Substitutions in a minibinder against a Staphylococcus PHP domain-containing protein

The starting design was an 82-residue minibinder modelled against a PHP domain-containing protein from Staphylococcus. It rested two helices on a helical face of the target and paired its C-terminal strand with the target's strands.

Target sequence, possibly a single domain: MKELGVLNHNEINKKLSTEDAYKRARPSHVTLIVQNQQGLKNLFKIVSASLVKYFYRTPRIPRSLLDEYREGLLVGT

Starting design: PIIYADPLSKEFLELFGKEPKSEEDEERGLERLRELGRKYARENGISDSSETYEIVPNLGFPLVLNFDAKTDEVISAILEIN

Here is the predicted structure of the unmutated complex.
Amino acid sequence: MKELGVLNHNEINKKLSTEDAYKRARPSHVTLIVQNQQGLKNLFKIVSASLVKYFYRTPRIPRSLLDEYREGLLVGT
Amino acid sequence: PIIYADPLSKEFLELFGKEPKSEEDEERGLERLRELGRKYARENGISDSSETYEIVPNLGFPLVLNFDAKTDEVISAILEIN
Repeated sequence: MKELGVLNHNEINKKLSTEDAYKRARPSHVTLIVQNQQGLKNLFKIVSASLVKYFYRTPRIPRSLLDEYREGLLVGT
Repeated sequence: PIIYADPLSKEFLELFGKEPKSEEDEERGLERLRELGRKYARENGISDSSETYEIVPNLGFPLVLNFDAKTDEVISAILEIN
């Protein structure tokens, strides 16, 4: 199996790879690595807030939300 | 191995559809998340030799959750940000 990341998001990657305009105004894919229990709690909050607060306005996670709940997480791009 | 939840995963939508209001809510949510990971892994025949598994919970936005196969705890996630 291929690594997590670009190829593990088949549905998303397929749409992104078929539309060249995504290179110019595209969201960034990030990997969040859980470092400790606080990071796991914060990851949960990021996902929940994404669904509850931001899903109907934008399908992407605002960077400020990630910055708010960053403790205990490593962010890779 | 990658597990794609049903096209609209009611279990994951219910889990993440309410923001936790307290540390107790956070802990309860994390335990439920572990339970869901284990359930989906078992239903999809994840091998005893697997170290990790991934679930795409189909919440209507891009999300991949990577689980430790021994503990069923989430160890990483892939998201899209603005």

Binder Leu15, Phe16, Pro20 and Leu30 surrounded target Phe44, while nearby binder glutamates formed salt bridges with target Lys41, Lys45 and Lys53. The binder strand from Ile75 to Asn82 made backbone hydrogen bonds with target Val34, Leu32, Val30, Ser28 and Ile61. All structures and binding changes here were computed, not measured. Each step modified the best design so far, the incumbent. Residues not marked as the target's belong to the binder.

In step 1, glutamate 26 to aspartate and isoleucine 81 to leucine, placed in the starting design, shifted predicted binding unfavorably. Asp26 kept the salt bridge to target Lys45 but no longer packed against it. Leu81 exchanged a backbone bond with target Ser28 for bonds with target Leu4 and Val30. The binder moved and Ile75 lost its backbone pairing, suggesting a disturbed strand alignment.

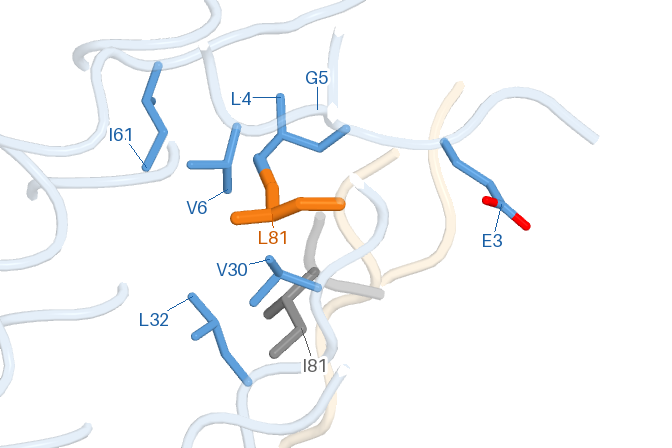
Isoleucine 81 to leucine near target Leu4, Val30 and Ile61, with the old side chain overlaid in gray, the new one orange and target residues blue. Only one of the repeated predictions is pictured each time, with dashes for its possible hydrogen bonds; only those that persist from model to model count as bonds in the text.

In step 2, leucine 79 to methionine and glutamate 80 to valine did not appreciably alter predicted affinity, and neither was kept. Met79 reached target Ile46 and Val47 in place of Val30 and Leu32. Val80 gave up a hydrogen bond to target His29 and a salt bridge to target Arg60 but packed against both. Both positions retained their backbone bonds, which may explain the tolerance.

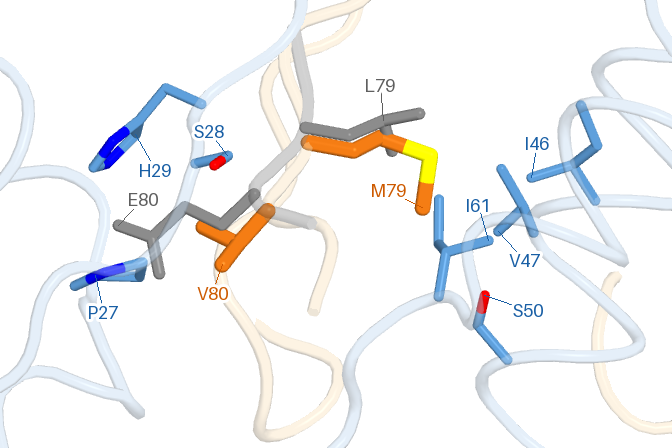
Leucine 79 to methionine and glutamate 80 to valine near target His29, Ile46 and Val47.

Step 3, proline 20 to tyrosine with glutamate 54 to glutamine, was computed to reduce affinity. Tyr20 lay against target Phe44 as proline had, and position 54 made no steady contact. The binder shifted, however, separating Leu13 from target Leu51 and costing Glu19 some packing.

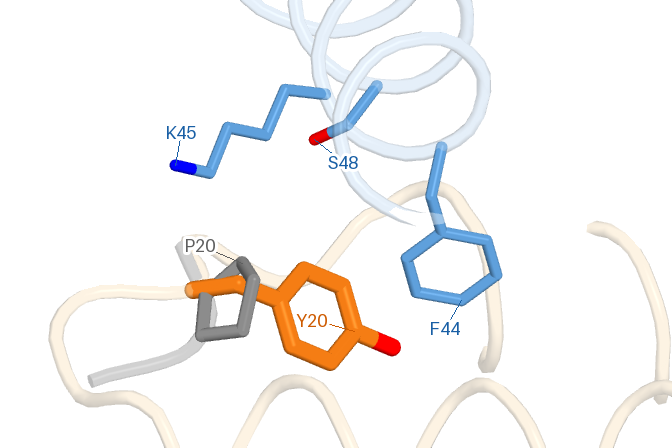
Proline 20 to tyrosine near target Phe44, Lys45 and Ser48.

In step 4, tyrosine 4 to glutamine and proline 20 to leucine left the modelled hold about as it was, and the starting design remained the incumbent. Position 4 had no steady contact, and Leu20 preserved the packing on target Phe44. Glu19 lost packing against target Ser48, Ala49 and Val52 at no evident net cost.

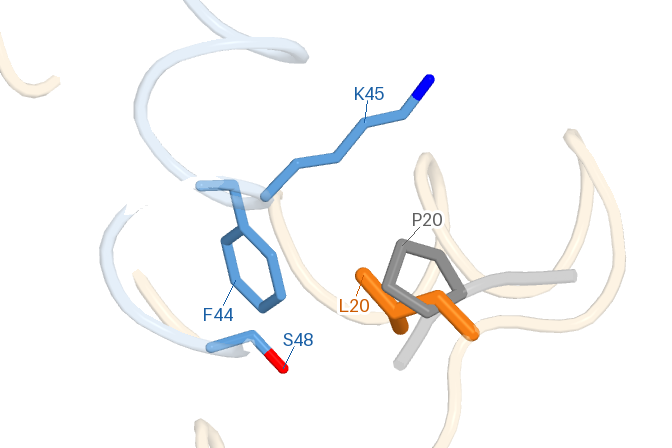
Proline 20 to leucine near target Phe44, Lys45 and Ser48.

In step 5, glycine 17 to alanine, lysine 18 to asparagine and glycine 29 to alanine seemed to favor complex formation in the model, and all three entered the incumbent. Ala17 only grazed target Leu51 and Val52, as glycine had, and Asn18 lost a backbone hydrogen bond to target Ser48. Ala29 now packed against target Phe44, and Phe16 reached target Leu51. Added nonpolar contact and alanine's greater helix propensity may have helped, although no substitution was tested alone.

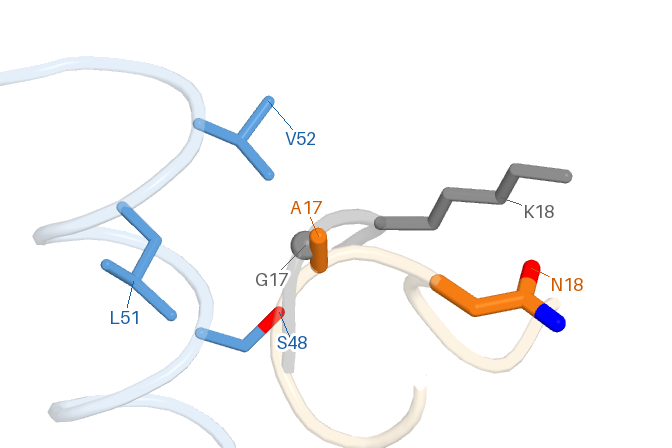
Glycine 17 to alanine and lysine 18 to asparagine near target Ser48, Leu51 and Val52.

In step 6, placing tyrosine 4 to isoleucine, leucine 15 to isoleucine and phenylalanine 16 to leucine in the incumbent shifted predicted binding unfavorably. Position 4 stayed out of contact, and Ile15 still met target Phe44. Leu16 kept target Phe44 and Val47 but lost target Leu51, as did Leu59. The smaller side chain may have covered this nonpolar face less fully.

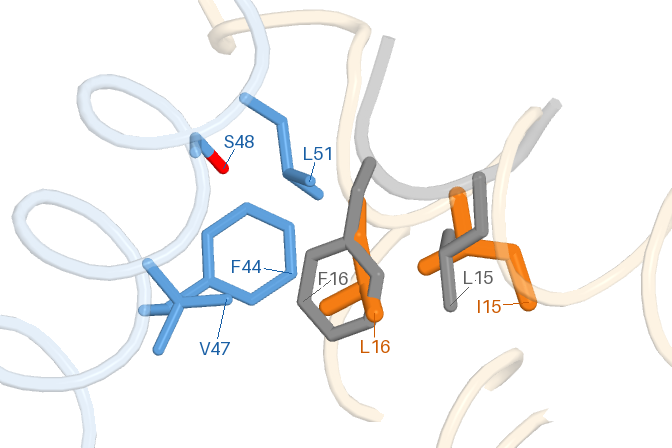
Phenylalanine 16 to leucine and leucine 15 to isoleucine, overlaid near target Phe44, Val47 and Leu51.

In step 7, glutamate 27 to aspartate and proline 62 to lysine sharply decreased the binder's predicted affinity. In the incumbent, Glu27 only brushed target Lys41 and Pro62 had no steady partner. The variant could not be placed reliably on the target, so contacts did not explain the loss.

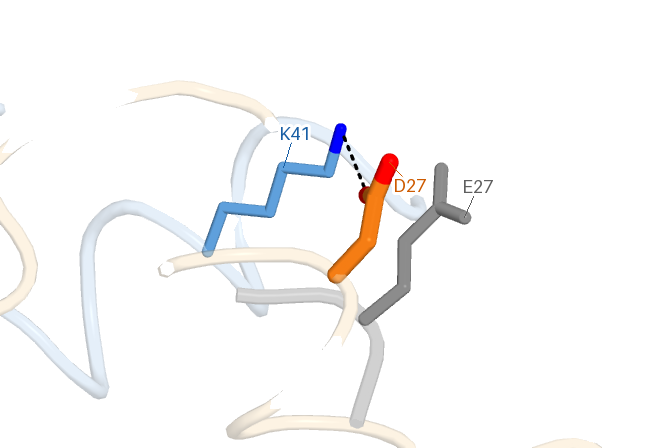
Glutamate 27 to aspartate near target Lys41.

Step 8, combining phenylalanine 16 to tyrosine, proline 62 to valine and isoleucine 78 to methionine, was an affinity-reducing change in the modelled complex. Tyr16 lost target Leu51, Val62 made no steady contact, and Met78 settled against target Thr31. The binder moved, drawing Leu30 off target Phe44. The added hydroxyl at position 16 may have suited the nonpolar surface poorly.

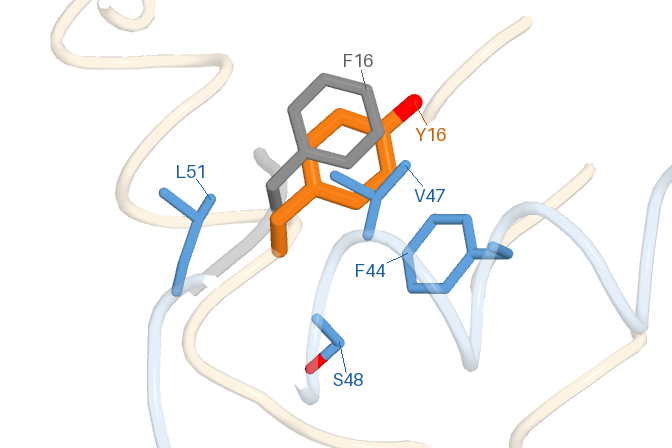
Phenylalanine 16 to tyrosine near target Phe44, Val47 and Leu51.

In step 9, glutamate 27 to aspartate and proline 57 to valine left the predicted hold looser than the incumbent's. Asp27 gained a salt bridge with target Lys41, and position 57 remained without a steady partner. Glu80 and Asn82 lost their backbone bonds to target Ile61, which may have outweighed the new charge pair.

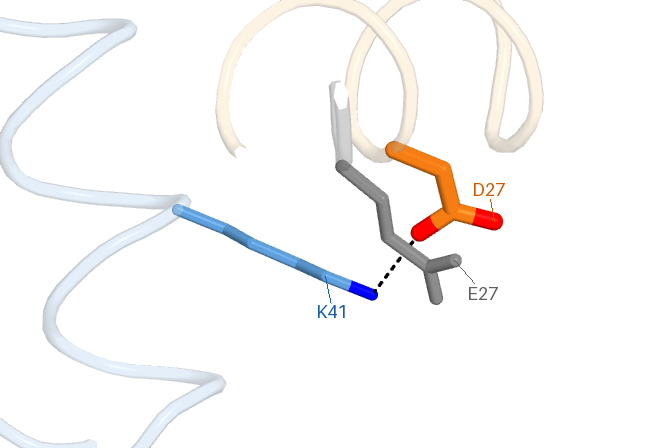
Glutamate 27 to aspartate beside target Lys41.

In step 10, glutamate 26 to aspartate and glutamate 80 to glutamine seemed to disfavor the modelled complex relative to the incumbent. Asp26 preserved the contacts with target Lys41 and Lys45. Gln80 left target His29, Arg60 and Ile61 for target Thr31 as the binder shifted. Since valine had been tolerated here, displacement of the strand seemed a likelier cause than lost charge alone.

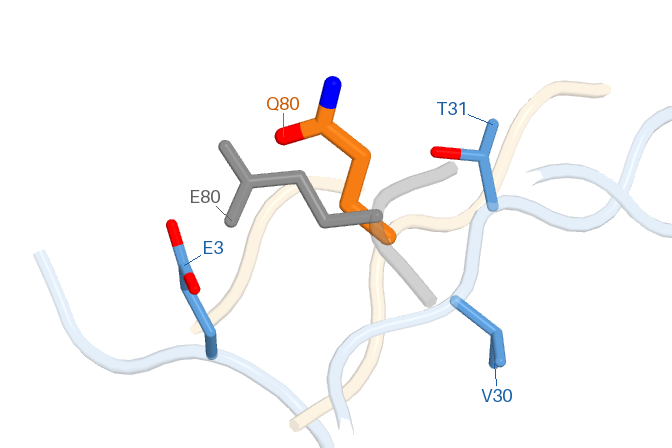
Glutamate 80 to glutamine, overlaid near target Glu3, Val30 and Thr31.

In step 11, tyrosine 4 to leucine and leucine 79 to isoleucine left predicted binding about where it was, and were not carried forward. Position 4 again made no steady contact. Ile79 reproduced leucine's backbone bond and its packing against target Val30, Leu32 and Ile61, consistent with their similar size and hydrophobicity.

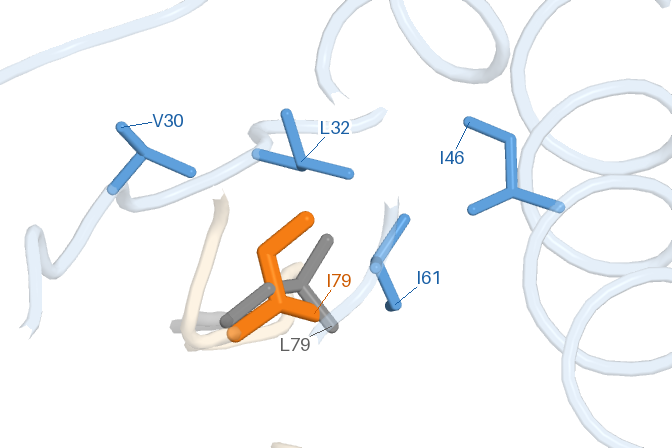
Leucine 79 to isoleucine near target Val30, Leu32 and Ile61.

In step 12, glutamate 19 to phenylalanine and glutamate 80 to glutamine greatly decreased computed affinity. Phe19 traded target Val52 for target Lys45, Ser48 and Tyr69, while Gln80 lost its hydrogen bonds and merely skimmed target Val30. The shifted binder also shed packing on target Phe44 and Leu51. Disruption of both helical and strand contacts could explain the size of the loss.

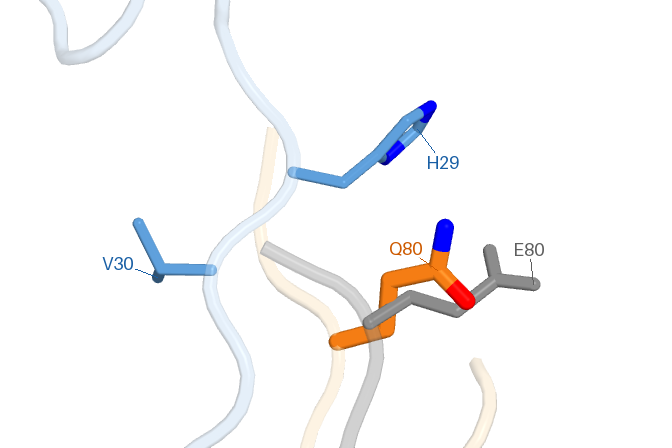
Glutamate 80 to glutamine, overlaid near target His29 and Val30.

Step 13, comprising leucine 15 to alanine, isoleucine 75 to leucine and glutamate 80 to arginine, was predicted to be strongly affinity-reducing. In the altered pose, the short Ala15 scarcely reached target Phe44, and Leu75 and Arg80 lost the backbone bonds to target Val34 and Ile61, respectively. Repulsion between Arg80 and target Arg60 may have contributed.

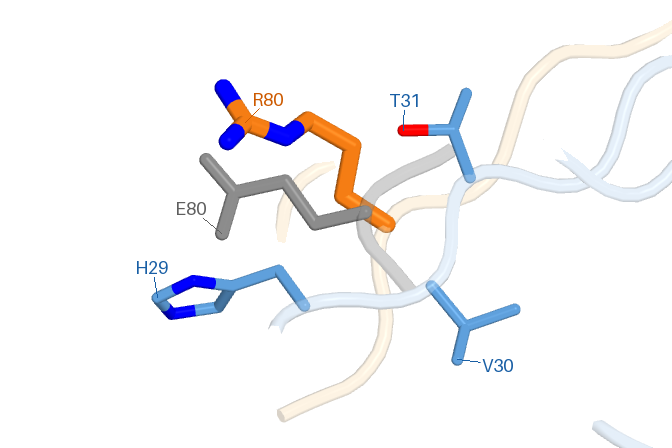
Glutamate 80 to arginine, overlaid near target His29, Val30 and Thr31.

In step 14, tyrosine 4 to alanine and alanine 29 to valine loosened the computed hold. Position 4 had no steady contact before or after. Val29 still met target Phe44, but the binder moved and Leu15 and Pro20 lost that ring. The branched valine may have crowded the cluster, although an effect of Ala4 on the fold could not be excluded.

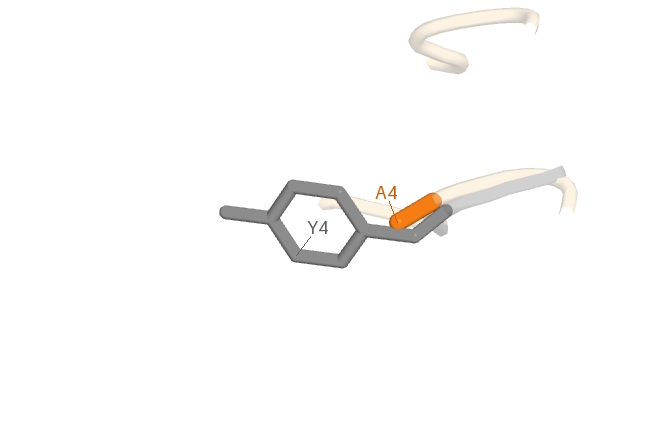
Tyrosine 4 to alanine in overlay, with no target residue close enough to draw.

In step 15, phenylalanine 61 to glycine and alanine 77 to phenylalanine appeared to favor complex formation in the model, and the variant became the incumbent. Gly61 surrendered packing against target Ser50 and Leu51. Where Ala77 had packed only against target Leu43, Phe77 also engaged target Leu32, Ile46, Val47 and Leu73, with its backbone bond intact. The ring probably filled a hydrophobic pocket between the target's helix and strands.

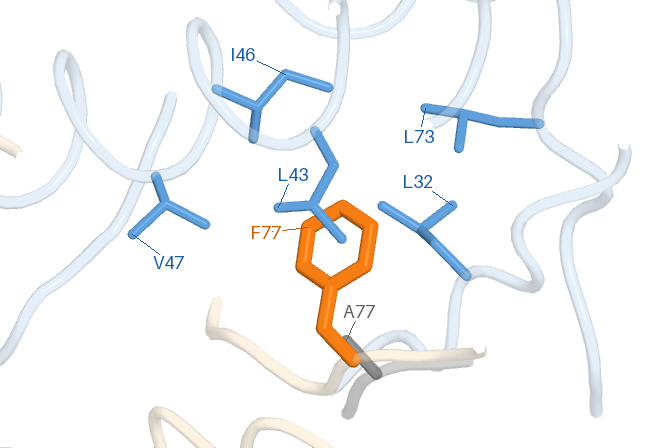
Alanine 77 to phenylalanine among target Leu32, Leu43, Ile46, Val47 and Leu73.

In step 16, proline 57 to valine and phenylalanine 77 to alanine, placed in the new incumbent, shifted predicted binding very unfavorably. Position 57 still lacked a steady contact. Ala77 lost the pocket contacts, and its backbone bond moved from target Leu32 to Val34. This supported a major role for the ring, though Val57, also present in step 9, may have shared responsibility.

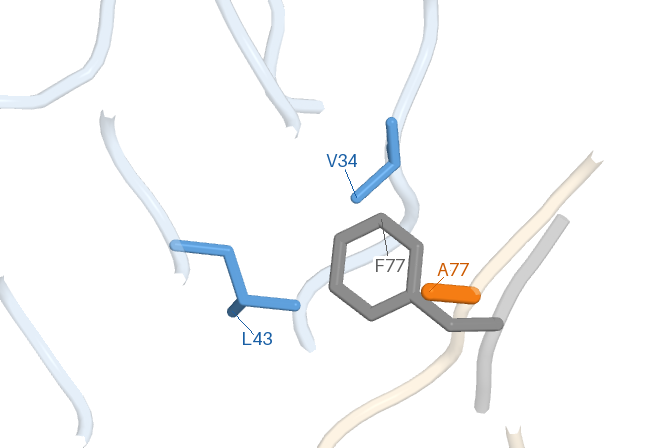
Phenylalanine 77 to alanine, overlaid near target Val34 and Leu43.

In step 17, asparagine 58 to leucine and phenylalanine 77 to tyrosine decreased the binder's expected affinity. Neither residue at position 58 made steady contact. Tyr77 hydrogen-bonded to target Ser50 and kept target Leu43 and Val47, but stopped packing against target Leu32, Ile46 and Leu73. Satisfying the hydroxyl may have drawn the ring partly out of the pocket.

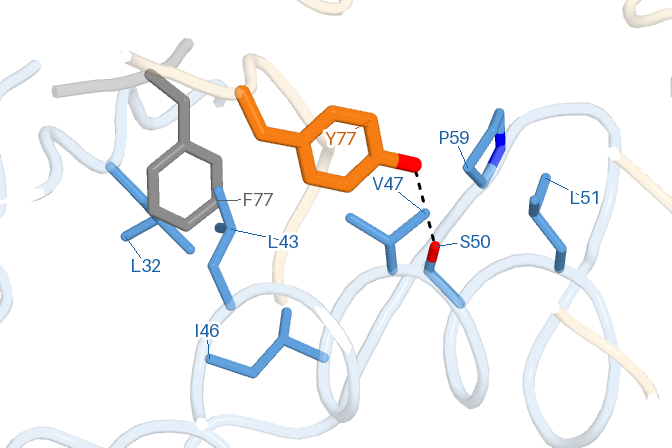
Phenylalanine 77 to tyrosine near target Leu32, Leu43, Val47 and Ser50.

Step 18, alanine 29 to leucine with leucine 79 to tyrosine, was a strongly affinity-reducing change in the modelled complex. Leu29 remained against target Phe44. Tyr79 moved from target Ile46 and Ile61 to target Val47, Ser50 and Pro59, losing the backbone bond to target Val30. Either enlarged side chain may have been too bulky for its site.

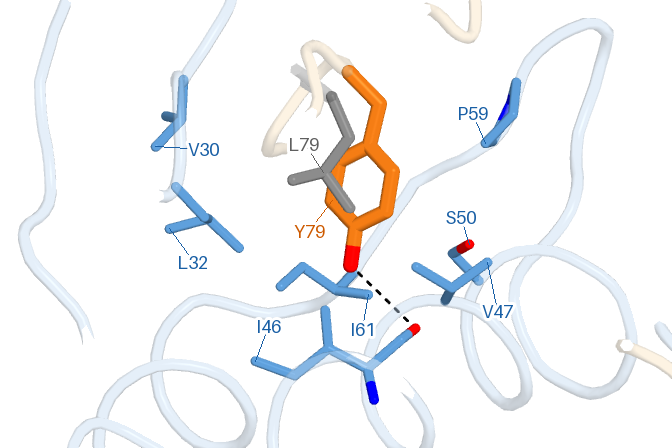
Leucine 79 to tyrosine near target Val30, Val47, Ser50 and Pro59.

In step 19, glutamate 73 to glutamine and leucine 79 to serine left the predicted hold far looser. Position 73 only grazed target Leu40 in either form. Ser79 lost both the packing against target Ile46 and Ile61 and the backbone bond to target Val30. A small polar side chain probably could not anchor the strand in this nonpolar site.

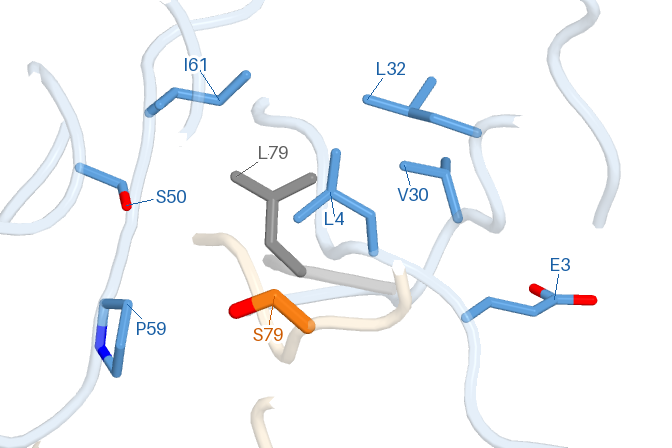
Leucine 79 to serine near target Val30, Leu32 and Ile61.

The best design overall came from step 15 and carried Ala17, Asn18, Ala29, Gly61 and Phe77. Its predicted binding was far better than the starting design's, and its interface was modelled with confidence.

Final design: PIIYADPLSKEFLELFANEPKSEEDEERALERLRELGRKYARENGISDSSETYEIVPNLGGPLVLNFDAKTDEVISFILEIN

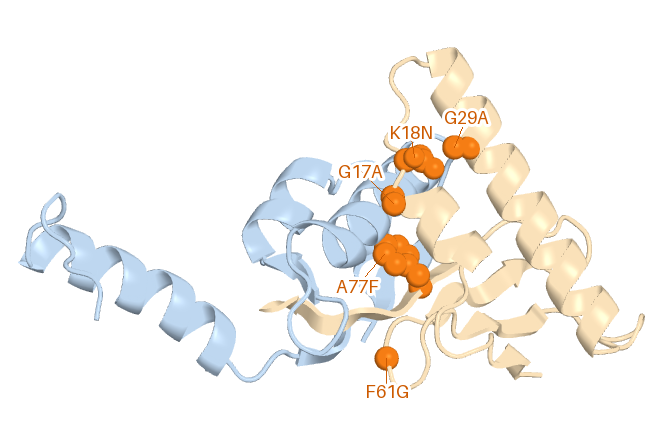
The final complex, with the target pale blue, the binder pale orange and side chains that differ from the start as orange spheres.

Taken together, the predictions favored a binder whose residues 75 to 82 stayed paired with the target's backbone and were anchored by nonpolar side chains. Position 77 did best with phenylalanine in the pocket lined by target Leu32, Leu43, Ile46, Val47 and Leu73. Position 79 suited a medium-sized hydrophobic residue, whether leucine, isoleucine or methionine. Glutamate or valine served at position 80 beside target His29 and Arg60, and isoleucine was retained at 81. On the helical face, the predictions favored Leu15, Phe16, Leu30 and a small Ala29 around target Phe44, with proline or leucine at 20 and acidic residues near target Lys41.

The predictions disfavored variants with alanine or tyrosine at 77, serine or tyrosine at 79, glutamine or arginine at 80, leucine or tyrosine at 16, valine or leucine at 29, or aspartate at 26 or 27. Because substitutions always came in combination, these preferences remained inferences. New salt bridges or hydrogen bonds did not rescue predicted binding in variants that gave up strand pairing or hydrophobic packing at these sites.